# A nanobody against a DinB-like protein

The target is a DinB-like domain-containing protein from Bacteroidota.

Target sequence: MTIAAVITDVSNTLIDTFSTIDTWFEKDGNLRAYRPVHNGWTIDEILEHIGLTNHYLLILIEKAATKAVANIQQADLANELANHTFQHEKLATIGQHQSFTWIRPEHMEPKGINASTEVRQQLKTQVQQCLHTLHRLSGGEGVLYKTTMSVNGLGKLNVYEYIYFLAQHGRRHITQMEKNEMAFHSVIK

Starting nanobody (both chains numbered sequentially): QVQLQESGGGSVQAGGSLTLSCAASGYTSSDIIIGWFRQAPGKENEGVAAIALSGSSTTYADSVKGRFTISRDNAKDTVYLRMNSLKPEDTAIYYCASSRMFFFVEDAFDYWGQGTQVTVSS

In silico complex, binder last:
Amino acid sequence: MTIAAVITDVSNTLIDTFSTIDTWFEKDGNLRAYRPVHNGWTIDEILEHIGLTNHYLLILIEKAATKAVANIQQADLANELANHTFQHEKLATIGQHQSFTWIRPEHMEPKGINASTEVRQQLKTQVQQCLHTLHRLSGGEGVLYKTTMSVNGLGKLNVYEYIYFLAQHGRRHITQMEKNEMAFHSVIK
Amino acid sequence: QVQLQESGGGSVQAGGSLTLSCAASGYTSSDIIIGWFRQAPGKENEGVAAIALSGSSTTYADSVKGRFTISRDNAKDTVYLRMNSLKPEDTAIYYCASSRMFFFVEDAFDYWGQGTQVTVSS
């Protein structure tokens, strides 16, 4: 898969995922506020969590992008591109597994206090920032820096793989919101 | 600014236990995460366990779940890694590190200790 094809695939996955997530802001307010049994998150809380997670992922993505650009003068980009890999299957599987290696301090839990319109705008801004970073690295420069992610099976990720990871996290939460919707309709008949 | 000092490393037979300590200072807010990483000879750095200093949330690598416990002393700025049922593959230099992000990814951690050696003999 050429780097241009990788960038296109990451961009399309990002846009499709967050276009789908955006439709959830239009769902009925009673559905969005429904709390599933076992103290699960409401859809509004899931949406807030996506924004919180994207915020911190973007800090990592921008740090990695900066380091990749800093490596341009010292690297043989043509050779790196000839030997690049993209962990498509592993990353797609992570979106379906709950094996992220992170913790949730109190300040990172969704609190349900952010207005739905503010969260919706936050997500749109975050997607545009990801797309801007992909454009900035359109020559494949994002392969010039990798860091180890401690999620089992991922190993080192380049910048494009980090952005794909962000999109896959969003996709996982689409499934969670669909489960909430099914539970809600089961209760109200 | 943030300063981290590990202690408690050493040699132990397989099946044994060790407890590592990380003394942390110089942080201005409890909105930080303290994590343990390890690097075995010829291997990449690997996240082991992490704890949030606010709210007591913890996470573990799959390779150490059920054997290692991360905790903190409420009265001190010290985080502990209790390592039970040690195996030769746990042999590594163990590093304490801090972050204000909740991802257990090496790049998320800005401050690192000097490291402490753990050796597990068969």

All structures and binding outcomes here are computer predictions, not measurements.

## CDR3 and the target's helical face

The first mutant changed Phe102 to Pro in CDR3, where the phenyl ring lay against the target's Thr53, Tyr56, Trp102, Pro105 and Met108. It was predicted to bind better than the starting design and became the reference, the best design so far. Proline retained only Tyr56 and Met108, so any benefit probably came from stiffening the loop.

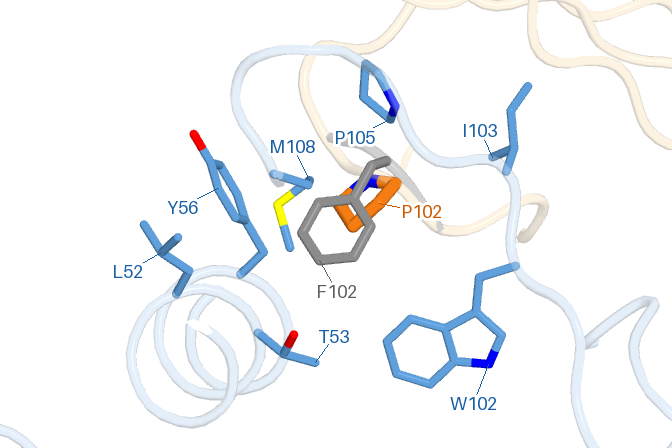
Phe102 to Pro near the target's Tyr56, Trp102 and Met108, with the old side chain gray, the new one orange and target residues blue. Each close-up shows one of several predicted models, with close polar atoms joined by dashes; some don't hold up in repeat predictions, and the text doesn't count them.

Next came Phe103 to Trp with Asp110 to Glu, both in CDR3. Phe103 touched the target's Thr53, Tyr56, Leu57, Leu60 and Trp102, while Asp110 formed a salt bridge with its Lys63. In the model, this variant seemed a weaker binder. It could not be placed reliably, and either larger side chain might have been responsible.

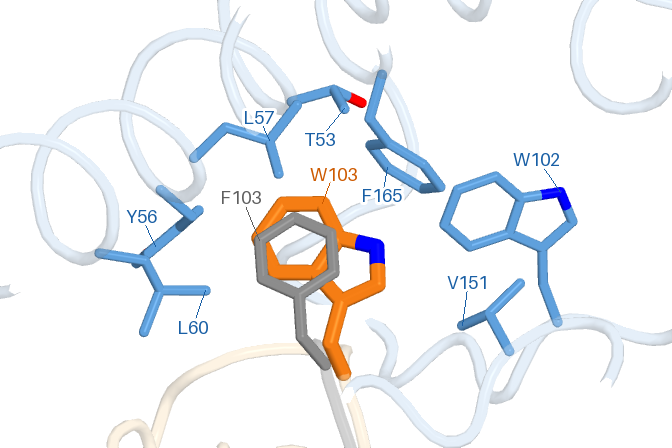
Phe103 to Trp among the target's Tyr56, Leu57, Leu60 and Trp102.

Another mutant combined Phe103 to Val, in the same hydrophobic patch, with Ala108 to Tyr, at a CDR3 position that grazed the target's Leu60. Under these mutations, predicted affinity fell sharply. Again no trustworthy pose emerged. Valine may have underfilled the patch, or tyrosine may have crowded the helix.

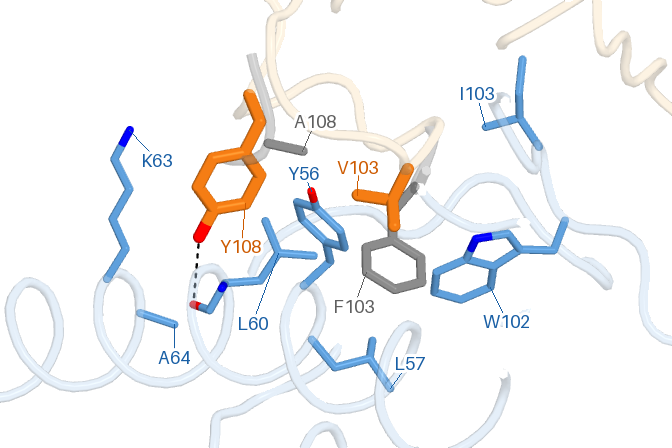
Phe103 to Val and Ala108 to Tyr near the target's Tyr56, Leu60 and Lys63.

## Around the target's Ile103 and Pro105

In CDR2, Ala52 to Val enlarged a side chain resting on the target's Ile103 and Pro105. Owing to this mutation, the modelled complex strengthened, and it became the reference. Valine kept the same nonpolar partners, probably filling the space more snugly. The binder's Asp31 also gained a hydrogen bond to the backbone of the target's Glu106, while the binder's Ser54 lost its own.

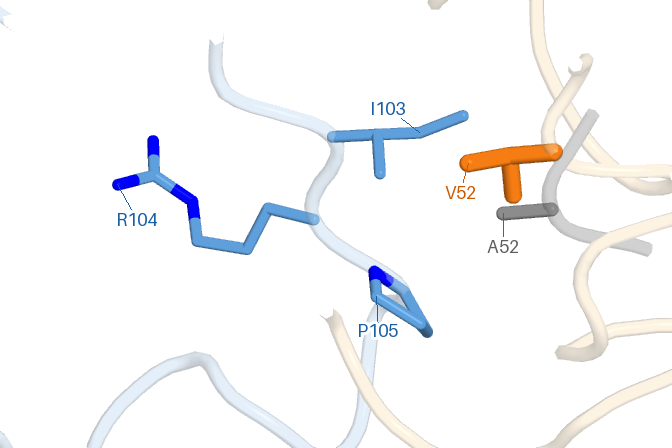
Ala52 to Val beside the target's Ile103 and Pro105.

Met101 to Gly removed a CDR3 side chain that lay across the target's Tyr56, Ile59 and Leu60. The prediction was about equivalent to the reference, which stayed in place. Glycine only brushed the target's Tyr56 and Pro105, while the binder's Pro102 reached the target's Arg104. Methionine's contacts apparently contributed little, or were compensated.

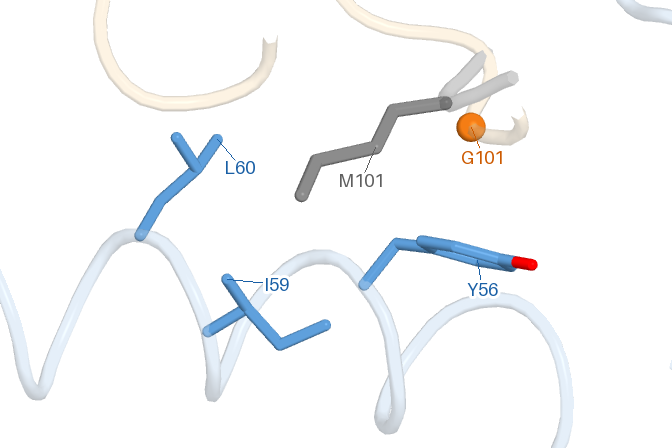
Met101 to Gly opposite the target's Tyr56, Ile59 and Leu60.

Thr59 to Tyr altered a CDR2 residue touching the target's Ile103 and Val151. Modelled in complex, the variant appeared to bind more weakly. Tyrosine kept these neighbours and added packing and a backbone hydrogen bond at the target's Ser150. The contacts did not explain the decline, though a rigid ring may have been awkward here.

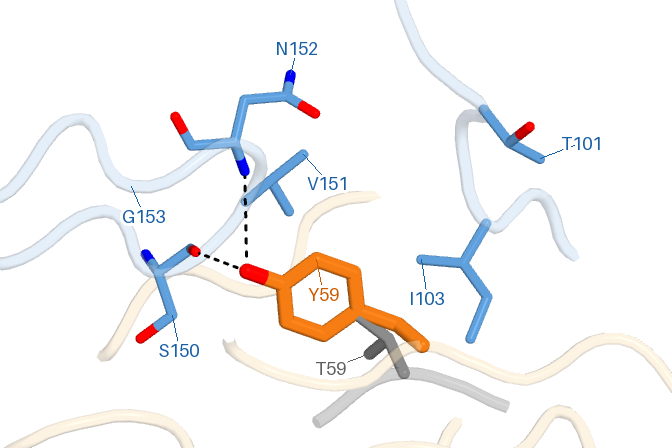
Thr59 to Tyr between the target's Ile103, Ser150 and Val151.

Val52 to Met revisited the CDR2 position against the target's Ile103 and Pro105. With methionine, predicted affinity moved downward, so valine stayed. The partners were unchanged, suggesting that shape mattered: compact valine may have filled a space too large for alanine and too short for methionine.

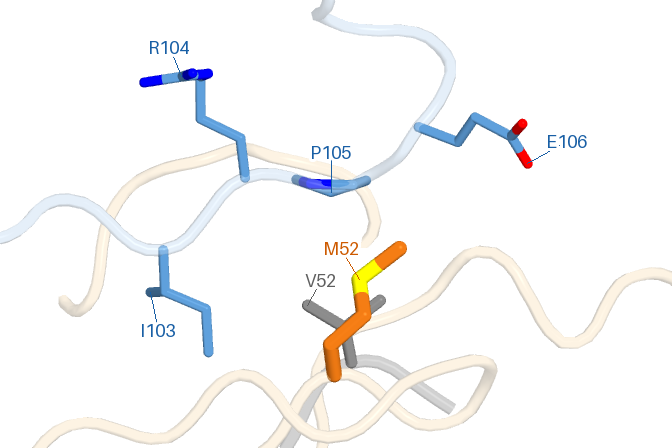
Val52 to Met beside the target's Ile103 and Pro105.

## CDR3 and the base of CDR2

Pro102 to Gly was paired with Phe104 to Gly in CDR3. The proline sat against the target's Tyr56 and Met108, and the phenylalanine against its Val151. Together, the mutations greatly weakened the modelled complex. Gly102 merely skimmed the target's Ile103, and Gly104 formed a backbone hydrogen bond with its Ser150. Lost packing and a floppier loop were plausible causes, but the mutations' effects could not be separated.

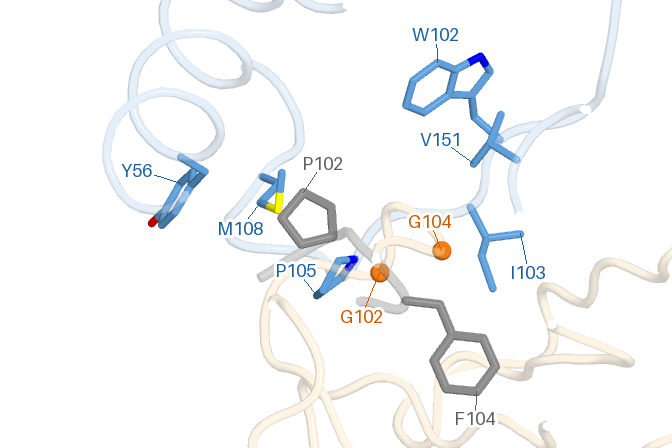
Pro102 to Gly and Phe104 to Gly near the target's Tyr56, Met108 and Val151.

Asp107 to His replaced a CDR3 residue that formed a salt bridge with the target's Lys67, a hydrogen bond with its Tyr145 and a backbone-mediated bond with its Lys63. Against the reference, predicted binding was far worse, and the model found no dependable arrangement. Bulkier and never negative under ordinary conditions, histidine probably could not replace a carboxylate beside these lysines.

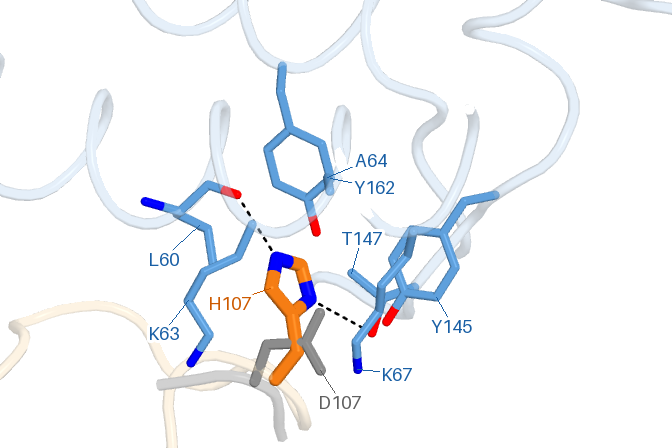
Asp107 to His near the target's Lys63, Lys67 and Tyr145.

Ile51 to Phe changed a CDR2 residue in only marginal contact with the target's Ile103. The modelled variant was seemingly a weaker binder. Phenylalanine made no consistent contact with the target, so the ring may instead have disturbed the nanobody's own packing beneath CDR2.

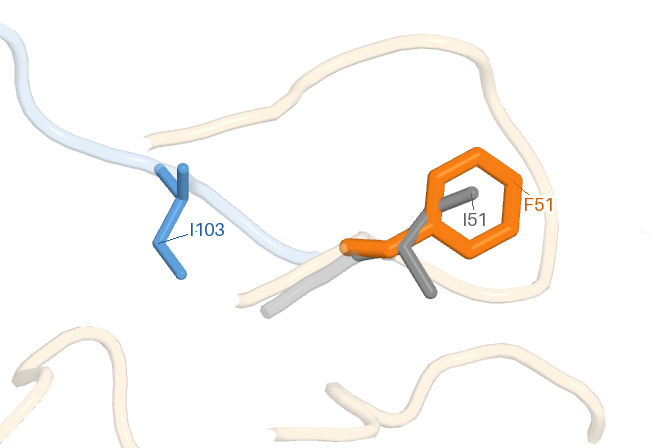
Ile51 to Phe, with the target's Ile103.

Val105 to Ala trimmed a CDR3 side chain lying on the target's Met149. Under this mutation, predicted affinity hardly moved, and the reference kept valine. Alanine still reached Met149, suggesting that a small nonpolar group sufficed.

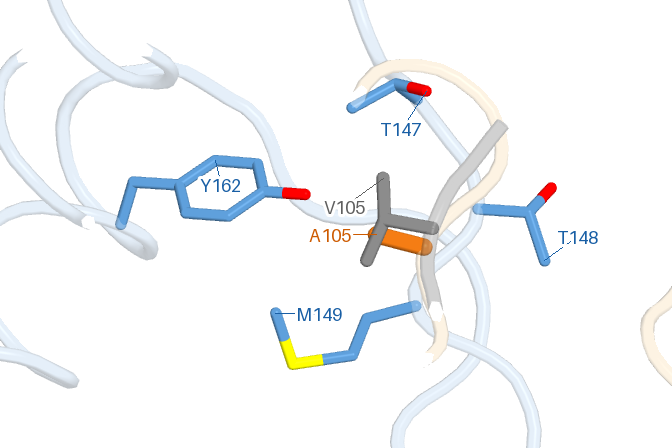
Val105 to Ala near the target's Thr147 and Met149.

Pro102 to Ile exchanged the CDR3 ring beside the target's Tyr56 and Met108 for a branched chain. This weakened the computed complex considerably. Isoleucine touched the target's Trp102, Arg104, Pro105 and Met108, but the binder's Phe103 lost its hold on the target's Tyr56 and Leu60. Position 102 therefore seemed important for positioning its neighbour, which proline, like the original phenylalanine, allowed.

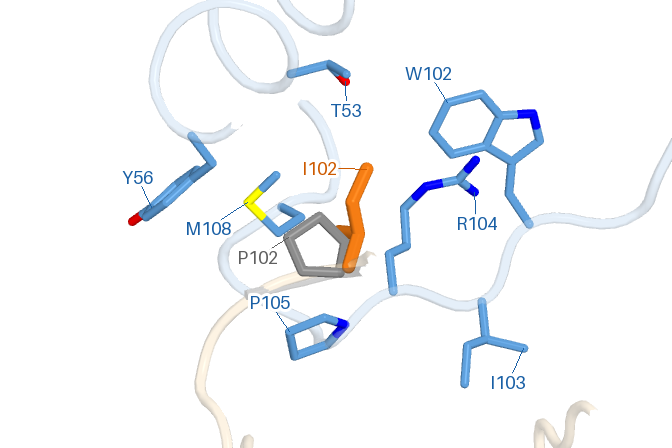
Pro102 to Ile among the target's Tyr56, Trp102, Pro105 and Met108.

## Polar contacts and the target's loops

In CDR1, Asp31 to Tyr replaced a residue nestled against the target's Pro105 and Glu106. Despite Glu106's like charge, the aspartate hydrogen-bonded to the backbone of the target's Glu106 and His107, and to the histidine side chain. The mutant was predicted to be far worse than the reference. Tyrosine touched Glu106 and His107 without those bonds, and the binder's Arg100 lost His107 too. The polar network apparently outweighed any charge repulsion.

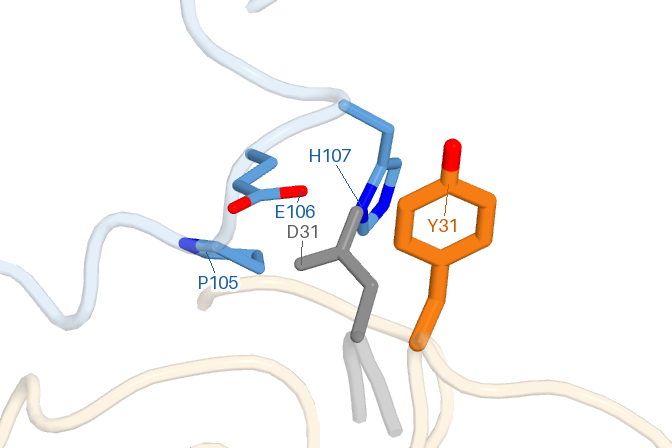
Asp31 to Tyr beside the target's Pro105, Glu106 and His107.

Gly55 to Asn and Thr59 to Gln came together in CDR2. Gly55 had no regular partner, while Thr59 touched the target's Ile103 and Val151. In the model, this variant seemed a stronger binder, and both mutations entered the reference. Asn55 hydrogen-bonded to the backbone of the target's Arg104, and Gln59 to that of its Thr101 while preserving threonine's packing. Amides suit exposed backbone, but neither mutation could be credited alone.

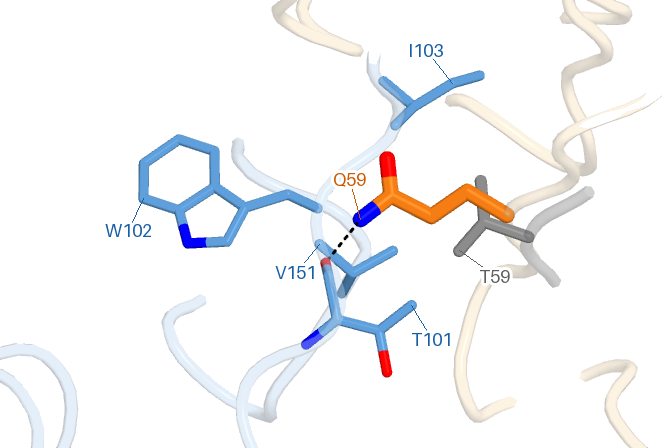
Thr59 to Gln near the target's Thr101, Ile103 and Val151.

Val105 to Ile enlarged a CDR3 residue that now touched the target's Leu60, Thr147 and Met149. Under this mutation, predicted affinity declined. Isoleucine met the target's Met149 and Tyr162, while the binder's Asp62 and Arg100 lost contacts elsewhere. Since alanine had been tolerated, the extra bulk probably nudged the binder out of position.

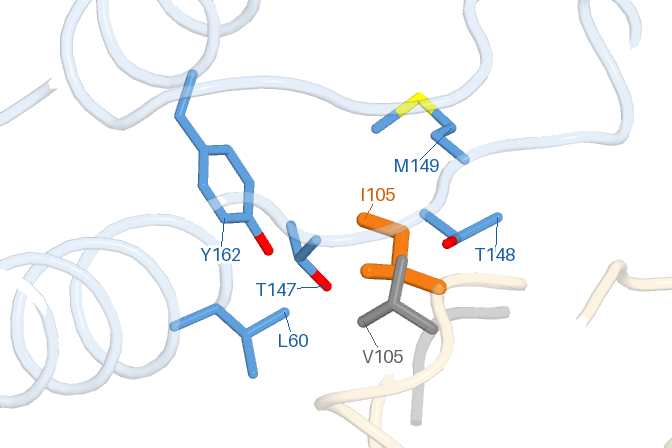
Val105 to Ile among the target's Leu60, Thr147, Met149 and Tyr162.

Phe104 to Leu changed a CDR3 residue that by now only skimmed the target's Thr148 and Ser150. With leucine, the modelled complex strengthened, and this mutant became the reference. Leucine lightly touched the same residues and the target's Val151. Such faint contacts did not explain the gain, though the smaller side chain may have let the loop settle.

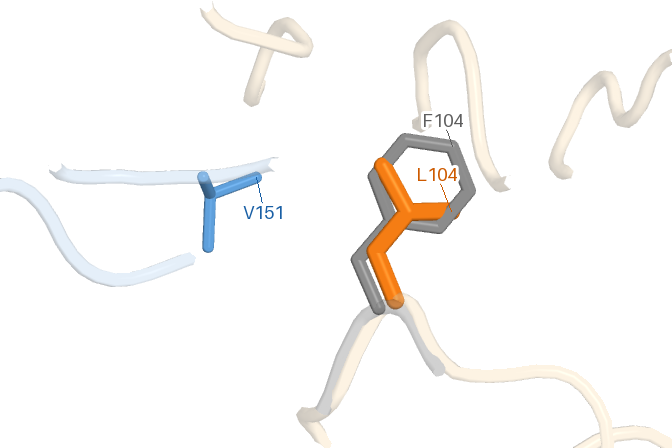
Phe104 to Leu beside the target's Val151.

Asp31 to Gln lengthened and neutralised the CDR1 residue that hydrogen-bonded to the target's Glu106 and His107. Predicted binding was far worse than for the reference. Glutamine had no lasting target contact, and the binder's Ile33 and Val52 lost the target's Pro105 and Ile103, respectively. As with tyrosine, the network seemed to need a short carboxylate.

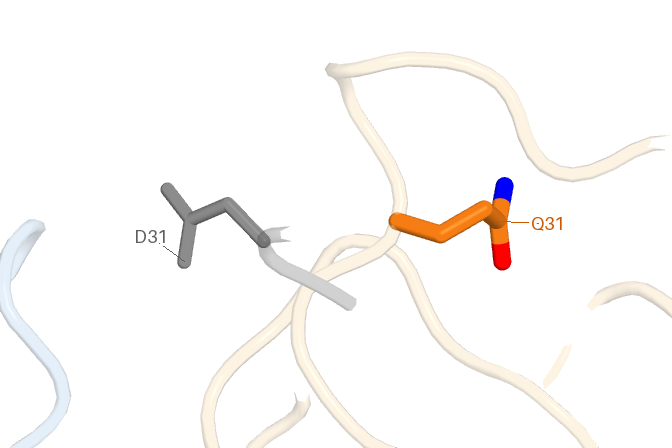
Asp31 to Gln, with the old binder overlaid on the new pose and no target residue near enough to draw.

## The assembled interface

The best design carried Ala52 to Val, Gly55 to Asn, Thr59 to Gln, Phe102 to Pro and Phe104 to Leu. It was predicted to bind far better than the start, with a confidently modelled interface.

Final sequence: QVQLQESGGGSVQAGGSLTLSCAASGYTSSDIIIGWFRQAPGKENEGVAAIVLSNSSTQYADSVKGRFTISRDNAKDTVYLRMNSLKPEDTAIYYCASSRMPFLVEDAFDYWGQGTQVTVSS

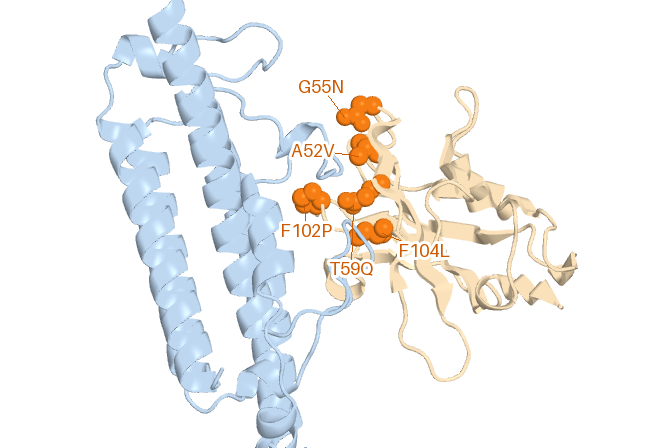
The final complex, with the target pale blue, the binder pale orange and side chains differing from the start as orange spheres.

The predictions favored a hydrophobic CDR3 flanked by short acidic anchors. The binder's Pro102 appeared to position Phe103 against the target's Tyr56, Leu57, Leu60 and Trp102, although position 103 was never mutated alone. The binder's Asp31 suited the target's Glu106 backbone and His107, and the binder's Asp107 suited the target's Lys67 and Tyr145.

In CDR2, the predictions favored compact Val52 against the target's Ile103 and Pro105, with amides at binder positions 55 and 59, tested only together, reaching the target's backbone. In CDR3, they preferred leucine to phenylalanine at 104, accepted valine or alanine at 105, and tolerated losing the side chain at 101. They argued against replacing either anchoring aspartate, putting isoleucine at 102 or 105, lengthening Val52, or introducing aromatic rings at 51 and 59.